A tryptophan on one helix of the target, cytidylate kinase from Spirochaetales, offers a broad ring to a binder, in a site otherwise rich in charged side chains. The binder is a 63-residue miniprotein with three helices. All structures and outcomes here are computed, so they forecast binding without measuring it.

Target sequence: MRIAISGKSGCGNTTVSTMVAERLGYPMINYTFRTMAKERGIDFWEFHRMAEKDDSIDRELDERQIALAMAQENCVLGSRLAIWMLEEADVKIYLTASVEERARRIFRREGGEPGKKLEETRERDAFDSARYARIYGIDNNDASRADMVIDTEGRTPEEVTDIIISYVSRGVTLGAHVHGRDCTKKNR

Starting binder: MLTMKEVLARLYGILYHLGDEDEQSAKMKALNEGDFDYPELSYFTEEEREVLRQYRKKYVGEQ

This is the structural model for those sequences.
Amino acid sequence: MRIAISGKSGCGNTTVSTMVAERLGYPMINYTFRTMAKERGIDFWEFHRMAEKDDSIDRELDERQIALAMAQENCVLGSRLAIWMLEEADVKIYLTASVEERARRIFRREGGEPGKKLEETRERDAFDSARYARIYGIDNNDASRADMVIDTEGRTPEEVTDIIISYVSRGVTLGAHVHGRDCTKKNR
Amino acid sequence: MLTMKEVLARLYGILYHLGDEDEQSAKMKALNEGDFDYPELSYFTEEEREVLRQYRKKYVGEQ
């Protein structure tokens, strides 16, 4: 089972992805830009400057992550774009929270001025979204690819992970018609 | 000569390439504390660091 988990900065994507992988005993795909730079014998800063001028470097990184995930029977790929990049994932999960909540979480980790963190978070989101649109034609506000969208507001990382594990471990039909059953109607 | 927009694009691009939210937050925390000797922040030139000090004033306040 291959699980893709995505979310904007401050949604807890890395924490949740790590916890899911640990609880399932699945390898987490951990091929990064730094890994790629090391393989090529290029220091991180130099490689970053090369990538500023050449979008194919970012595309190659994503292709390598996909190839590593497809080489595994079981894995977790947690990234901002995993649910779009790993189309063959058995489960695609998108984590959400309001920009106000994400800014609060980011402030707790990074410090800064509490009253200004919201503006900074919006700027970071805009740079990220512009990058995804330019390089990949992806709108990361469009969660329609996800099998499950989880609002992380009011939930701990443990609670979010519990939801995912329950969904995955109990033969949940994740909107994907795997068993041909119609389980889409919710009364609550 | 360097604009805030250009330096922020570089900063946010570096954060994106780090990938790990914990590592990103550690870099941003170091930046907000003015520690430009922190790993990967040390690659910013003095001209870029001056722009980042103005960014820091915007989001950390006057120190």
């Amino acid at each position: 089972m291959r699980i893709a988990i995505s979310g904007k900065s401050g949604c807890g994507n890395t924490t949740v992805s790590t916890m899911v992988a640990e609880r399932l005993g699945y390898p987490m795909i951990n091929y990064t830009f730094r890994t790629m730079a090391k393989e090529r014998g290029i220091d991180f800063w130099e490689f970053h400057r090369m990538a500023e001028k050449d979008d194919s470097i970012d595309r190659e990184l994503d292709e390598r992550q996909i190839a590593l995930a497809m080489a595994q029977e079981n894995c977790v790929l947690g990234s901002r774009l995993a649910i779009w990049m790993l189309e063959e994932a058995d489960v695609k999960i998108y984590l959400t929270a309001s920009v106000e909540e994400r800014a609060r979480r980011i402030f707790r980790r990074e410090g800064g001025e509490p009253g200004k963190k919201l503006e900074e978070t919006r700027e970071r989101d805009a740079f990220d979204s512009a990058r995804y649109a330019r390089i990949y034609g992806i709108d990361n506000n469009d969660a329609s690819r996800a099998d499950m969208v989880i609002d992380t507001e009011g939930r701990t990382p443990e609670e979010v992970t519990d939801i995912i594990i329950s969904y995955v471990s109990r033969g949940v039909t994740l909107g994907a018609h795997v068993h041909g059953r119609d389980c889409t109607k919710k009364n609550r | 000569m360097l604009t805030m927009k250009e330096v922020l694009a570089r900063l946010y691009g570096i954060l994106y390439h780090l990938g790990d939210e914990d590592e990103q937050s550690a870099k941003m925390k170091a930046l907000n504390e003015g520690d430009f000797d922190y790993p990967e922040l040390s690659y910013f030139t003095e001209e870029e660091r001056e722009v980042l000090r103005q960014y820091r004033k915007k989001y950390v306040g006057e120190q």

Each variant makes replacements in the binder and is compared with the reference, the best design up to that point.

## Variant 1

Q: What follows from A9V in helix 1 and Q24R in helix 2?

A: Predicted binding is essentially unchanged, so the start remains the reference. Valine rests on target F127 as alanine does. Arginine gives up glutamine's hydrogen bond to target R80 and puts a like charge beside it, but binder E21 gains a salt bridge to target R109, which may compensate.

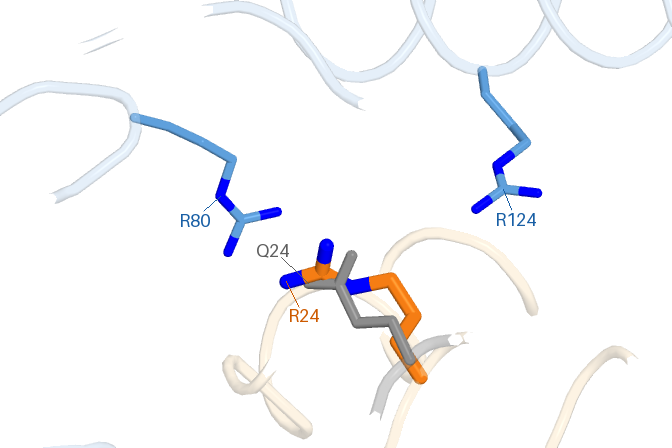
Q24R near target R80 and R124, with the old side chain gray, the new one orange and target residues blue. Only one of the repeated predictions is pictured each time, with dashes for its possible hydrogen bonds; only those that persist from model to model count as bonds in the text.

## Variant 2

Q: How do the loop replacements H17L, L18F and Y43V fare?

A: The modelled interface deteriorates. Binder H17 touches target F33 and F44 and hydrogen-bonds to target H48 and D58, whereas leucine merely leans on H48. The other replacements keep their aromatic partners, so the lost polar bonds are the likeliest cause.

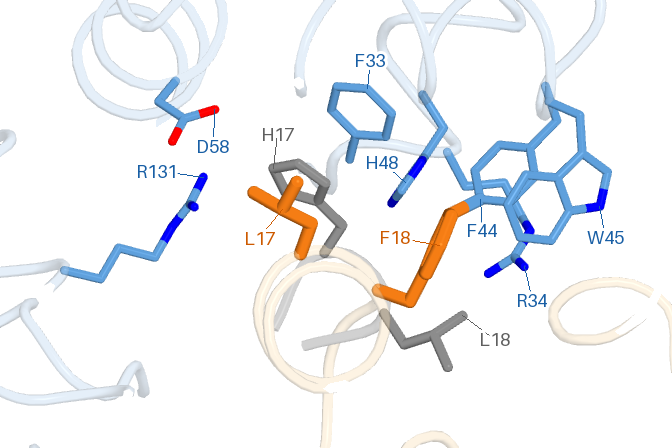
H17L and L18F with target F33, F44, H48 and D58.

## Variant 3

Q: What about M4E and Y12N, both in helix 1?

A: This variant is more likely to bind, by the model, and becomes the reference. Glutamate forms a salt bridge with target K116, where methionine has no lasting partner. Asparagine keeps tyrosine's contacts with target R124 and F127 but releases E123. Binder L8 now reaches target E120 and E123, perhaps because the smaller residue lets the helix settle.

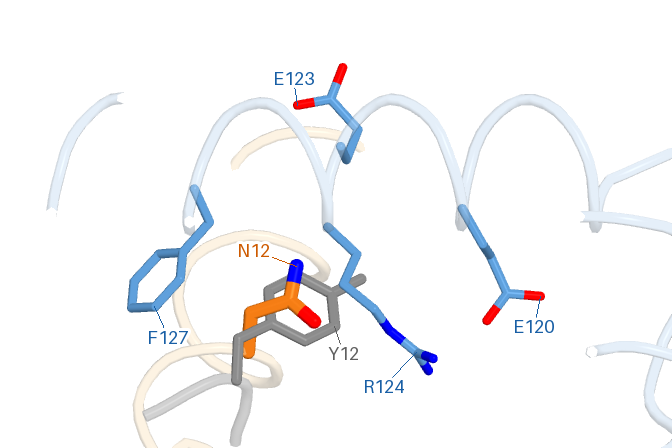
Y12N with target E123, R124 and F127.

## Variant 4

Q: What happens with L18Y in the first loop, E21D in helix 2 and E48Q in helix 3?

A: The variant underperforms badly in silico. Tyrosine loses leucine's hold on target F44 and W45. The shorter aspartate pairs with target R80 instead of R109, and neutral glutamine drops the salt bridge to target R49. Any of these could contribute.

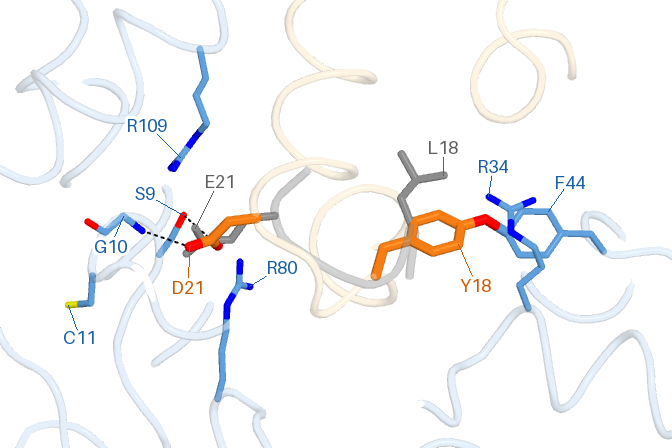
E21D and L18Y with target S9, F44, R80 and R109.

## Variant 5

Q: Take A9I in helix 1, H17R in the first loop and Y59D in helix 3: what changes?

A: Together they are predicted to diminish binding sharply. Isoleucine adds contact with target F127. Arginine makes a salt bridge to target D58 but approaches the positive R131. Aspartate replaces a ring lying on target K116 and E120 with a negative charge near E120. Both repulsions plausibly hurt.

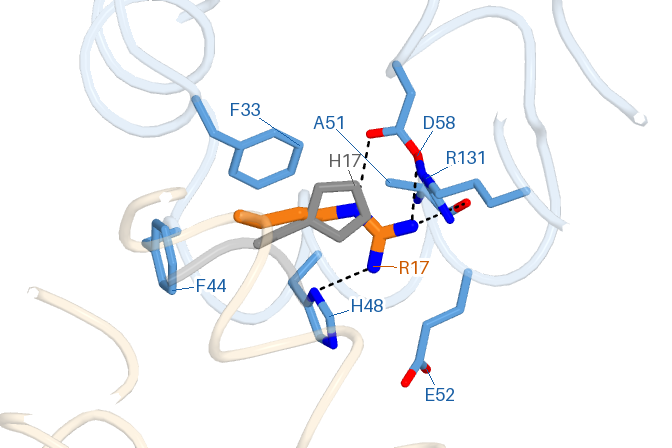
H17R with target F33, H48, D58 and R131.

## Variant 6

Q: What do F44Q and T45Q do in the binder's second loop?

A: Binding becomes far less likely, by the model, which cannot place this variant with confidence. In the reference, binder F44 rests on target W45 and binder T45 on target R49. Polar, flexible glutamines probably substitute poorly, though there are no reliable new contacts to inspect.

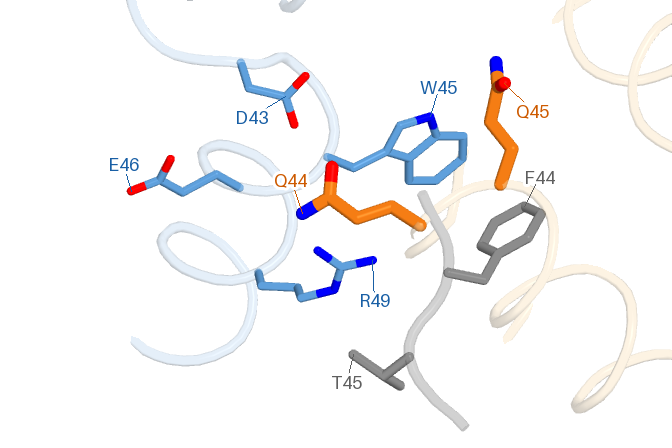
F44Q and T45Q near target W45 and R49, with the variant laid onto the reference pose.

## Variant 7

Q: And N12F with G13S, side by side in helix 1?

A: The pair underperforms in silico. Phenylalanine regains target E123, while serine touches target F127 and loses glycine's backbone hydrogen bond to target H48. Binder L8 leaves target E120 and E123, suggesting that added bulk shifts the helix.

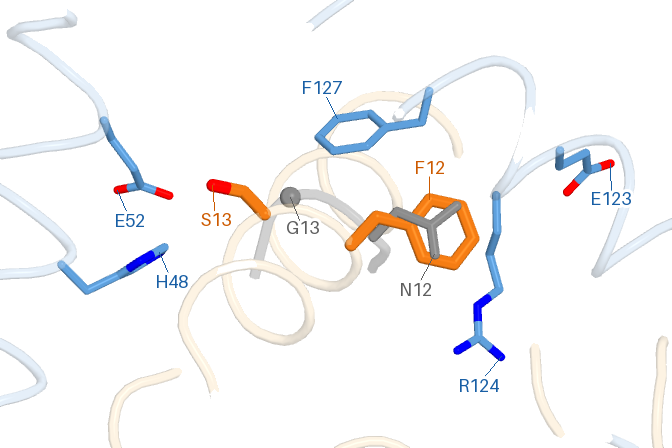
N12F and G13S with target H48, E123, R124 and F127.

## Variant 8

Q: How does helix 2 respond to E23K and S25E?

A: The modelled interface deteriorates severely. Lysine forfeits the salt bridge to target R34. Serine nestles against target R109 and E110, hydrogen-bonding to the latter, whereas glutamate finds no stable partner. Both new charges probably clash with the old partners, R34 and E110.

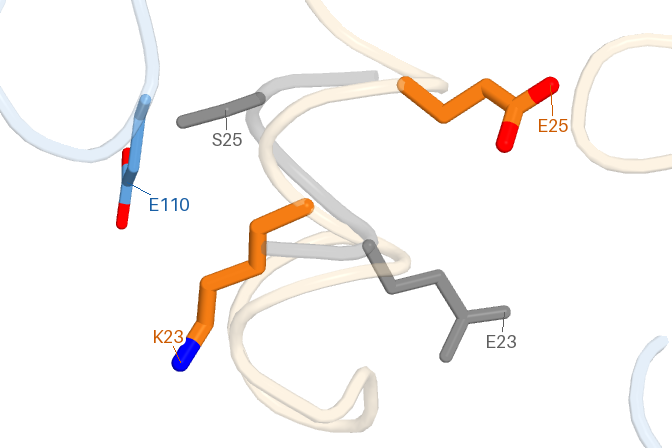
S25E and E23K near target E110, with the old binder laid onto the new pose.

## Variant 9

Q: What comes of K5R in helix 1, F44L in the second loop and E48Y in helix 3?

A: A steep fall in binding is predicted. Position 5 moves from target E123 to F127. Leucine still meets target W45, but without an aromatic face. Tyrosine lies on target H48 and R49 and hydrogen-bonds to E52, which may not repay the lost R49 salt bridge.

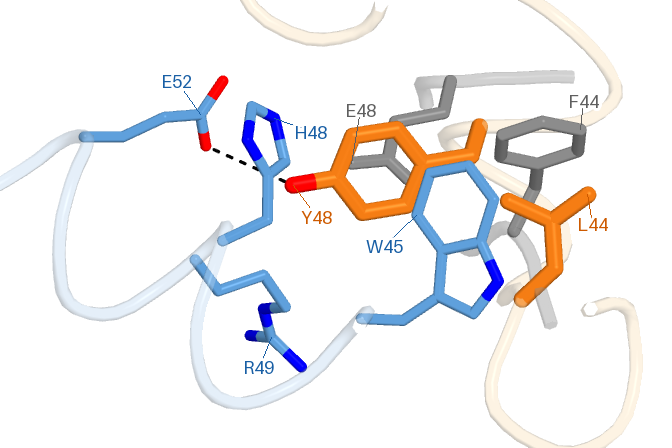
E48Y and F44L with target W45, H48, R49 and E52.

## Variant 10

Q: What if A9V and Q24R return, with G19N in the first loop?

A: The modelled interface improves, and all three replacements enter the reference. Valine sits against target F127, which alanine only grazes. Arginine, where glutamine just brushes target R80, lies along target R124 despite their like charges. Asparagine has no persistent contact. The reference has changed since variant 1, so G19N cannot take sole credit.

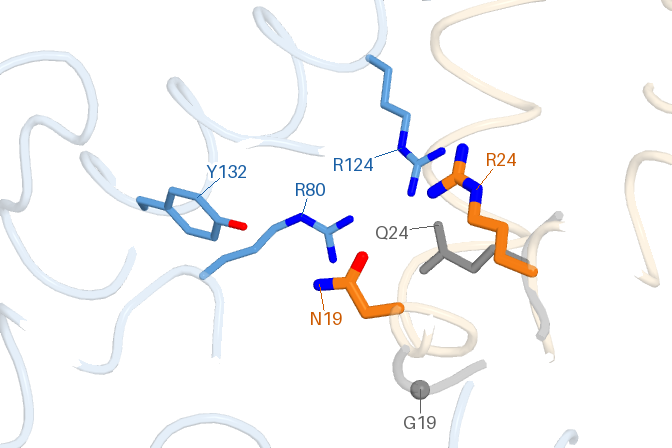
Q24R and G19N with target R80, R124 and Y132.

## Variant 11

Q: Where do K27M in helix 2, Y43D in the second loop and Y59F in helix 3 lead?

A: This variant is less likely to bind, by the model. Neither residue at position 27 holds the target. Aspartate stays on target W45 and makes a salt bridge to R49, while phenylalanine keeps target K116 and trades E120 for E119. These contacts leave the decline unexplained.

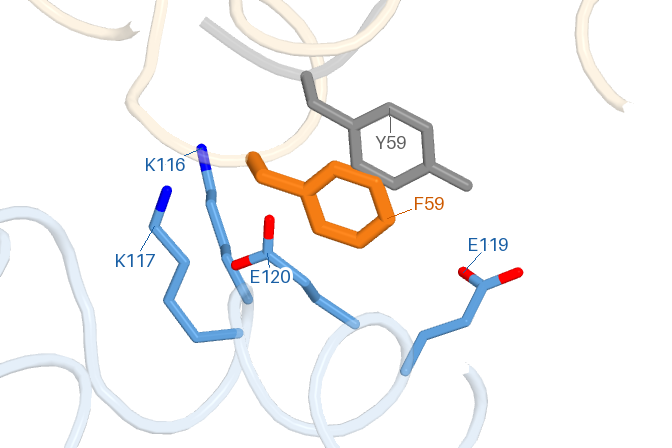
Y59F with target K116, E119 and E120.

## Variant 12

Q: Now pair Y43D and Y59F with P39I in the second loop: what results?

A: The combination is predicted to boost binding and is carried forward. Aspartate adds a hydrogen bond to target W45 and keeps the backbone bond to R49. Phenylalanine covers target K116 and E120, as tyrosine does, plus E119. Position 39 stays out of contact. The contrast with variant 11 must come from adding P39I, retaining binder K27, or both, perhaps through the binder's own shape.

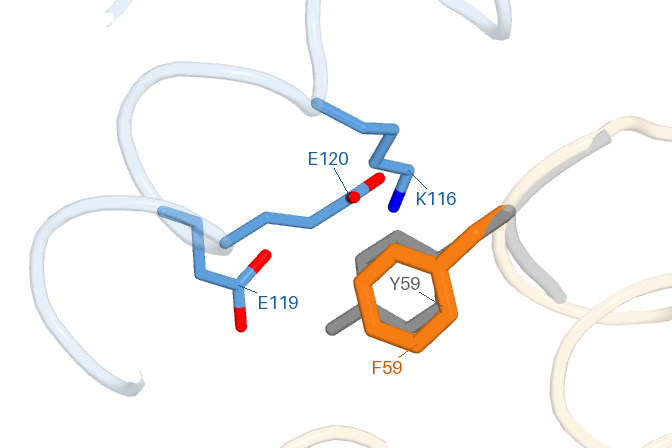
Y59F with target K116, E119 and E120.

## Variant 13

Q: How do I14F and Y16H in helix 1 work out with K29A in helix 2?

A: Predicted binding diminishes. Phenylalanine reaches target F44, W45 and H48 but loses a backbone bond to H48. Histidine keeps target R131 and Y132 and bonds to R80, yet lets go of F127. Alanine, like lysine, touches target E110. The losses apparently outweigh the gains.

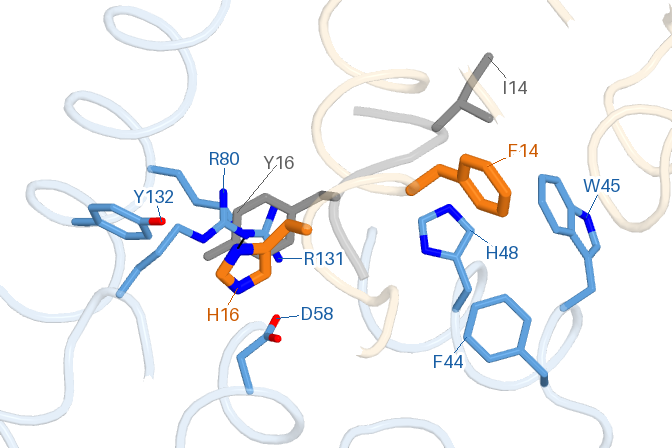
Y16H and I14F with target F44, W45, H48, R80, R131 and Y132.

## Variant 14

Q: What is the effect of E4S and K5S early in helix 1?

A: The variant performs about equally in silico, and the reference stands. The serines hardly reach the target, giving up the K116 salt bridge and the E123 contact. Those links look dispensable, although relief of repulsion from target E119, or binder D20's new salt bridge to target R124, may offset them.

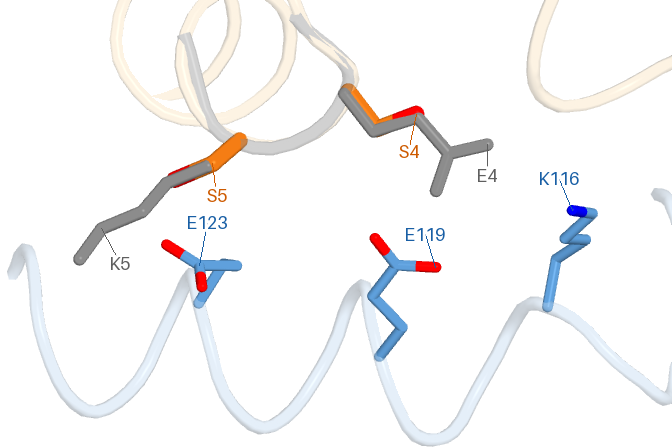
E4S and K5S with target K116, E119 and E123.

## Variant 15

Q: What about E4Y, S25F and Y55E, one in each helix?

A: The variant is much less likely to bind, by the model. Tyrosine meets target K116 through a hydrogen bond instead of a salt bridge. Phenylalanine touches target R109 and E110 but cannot make serine's hydrogen bonds. Glutamate abandons target E120 for K116. Since position 4 tolerates serine, the other two are likelier causes.

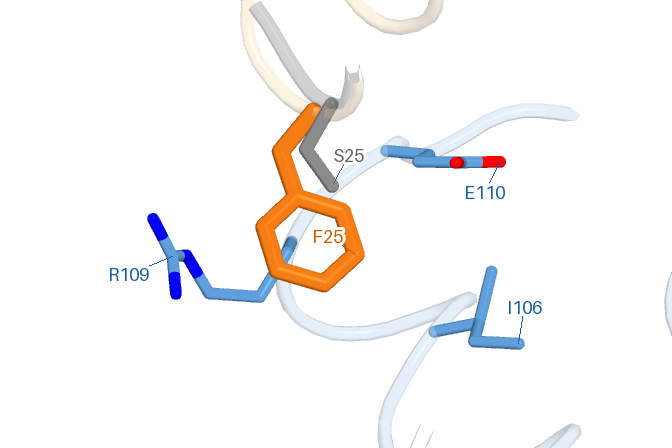
S25F with target I106, R109 and E110.

## Variant 16

Q: How do K27L in helix 2 and E48W in helix 3 compare?

A: The modelled interface deteriorates. Leucine loses lysine's faint contact with target W45. Tryptophan rests on target H48 but gives up the R49 salt bridge, a loss shared by every replacement tried at position 48.

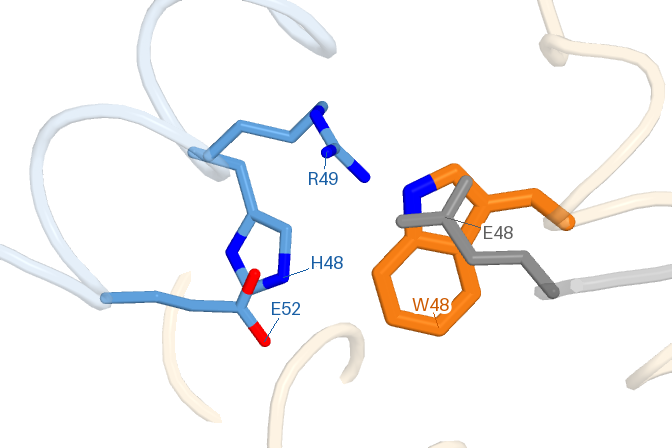
E48W with target H48, R49 and E52.

## What the target asks of a binder

Variant 12 is the best design overall and far outperforms the start in silico. It carries M4E, A9V, Y12N, G19N, Q24R, P39I, Y43D and Y59F.

Final binder: MLTEKEVLVRLNGILYHLNDEDERSAKMKALNEGDFDYIELSDFTEEEREVLRQYRKKFVGEQ

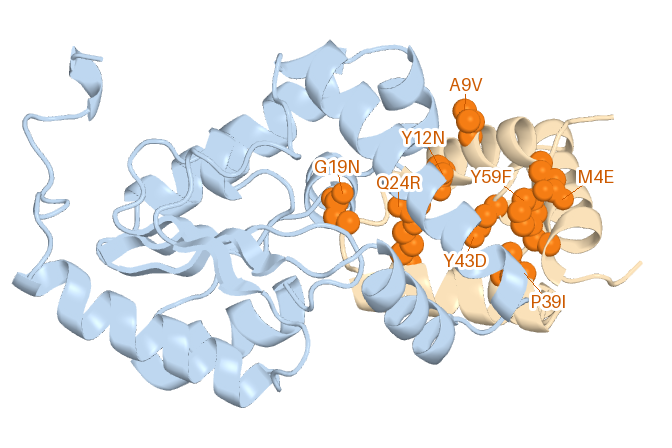
The final complex, with the target pale blue, the binder pale orange and side chains that differ from the start as orange spheres.

Because replacements come in groups, preferences at single positions are inferences. Around target W45, the predictions favor binder L18 and F44 for nonpolar contact, with T45 and an acidic E48 facing target R49. They favor binder H17 for hydrogen bonds to target H48 and D58.

Along helix 1, they favor compact residues at 12 and 13, L8 against target E120 and E123, and aromatic Y16 against target F127, R131 and Y132. In helix 2, binder E21 and E23 pair with target R109 and R34, while small, polar S25 bonds to target R109 and E110. Rings at binder 55 and 59 suit the stretch from target K116 to E120. Binder positions 4 and 5 appear more forgiving.

The predictions disfavor acids at binder 25, 55 or 59, positive charges at 17 or 23, and bulky rings that gain contact at the expense of a hydrogen bond or salt bridge.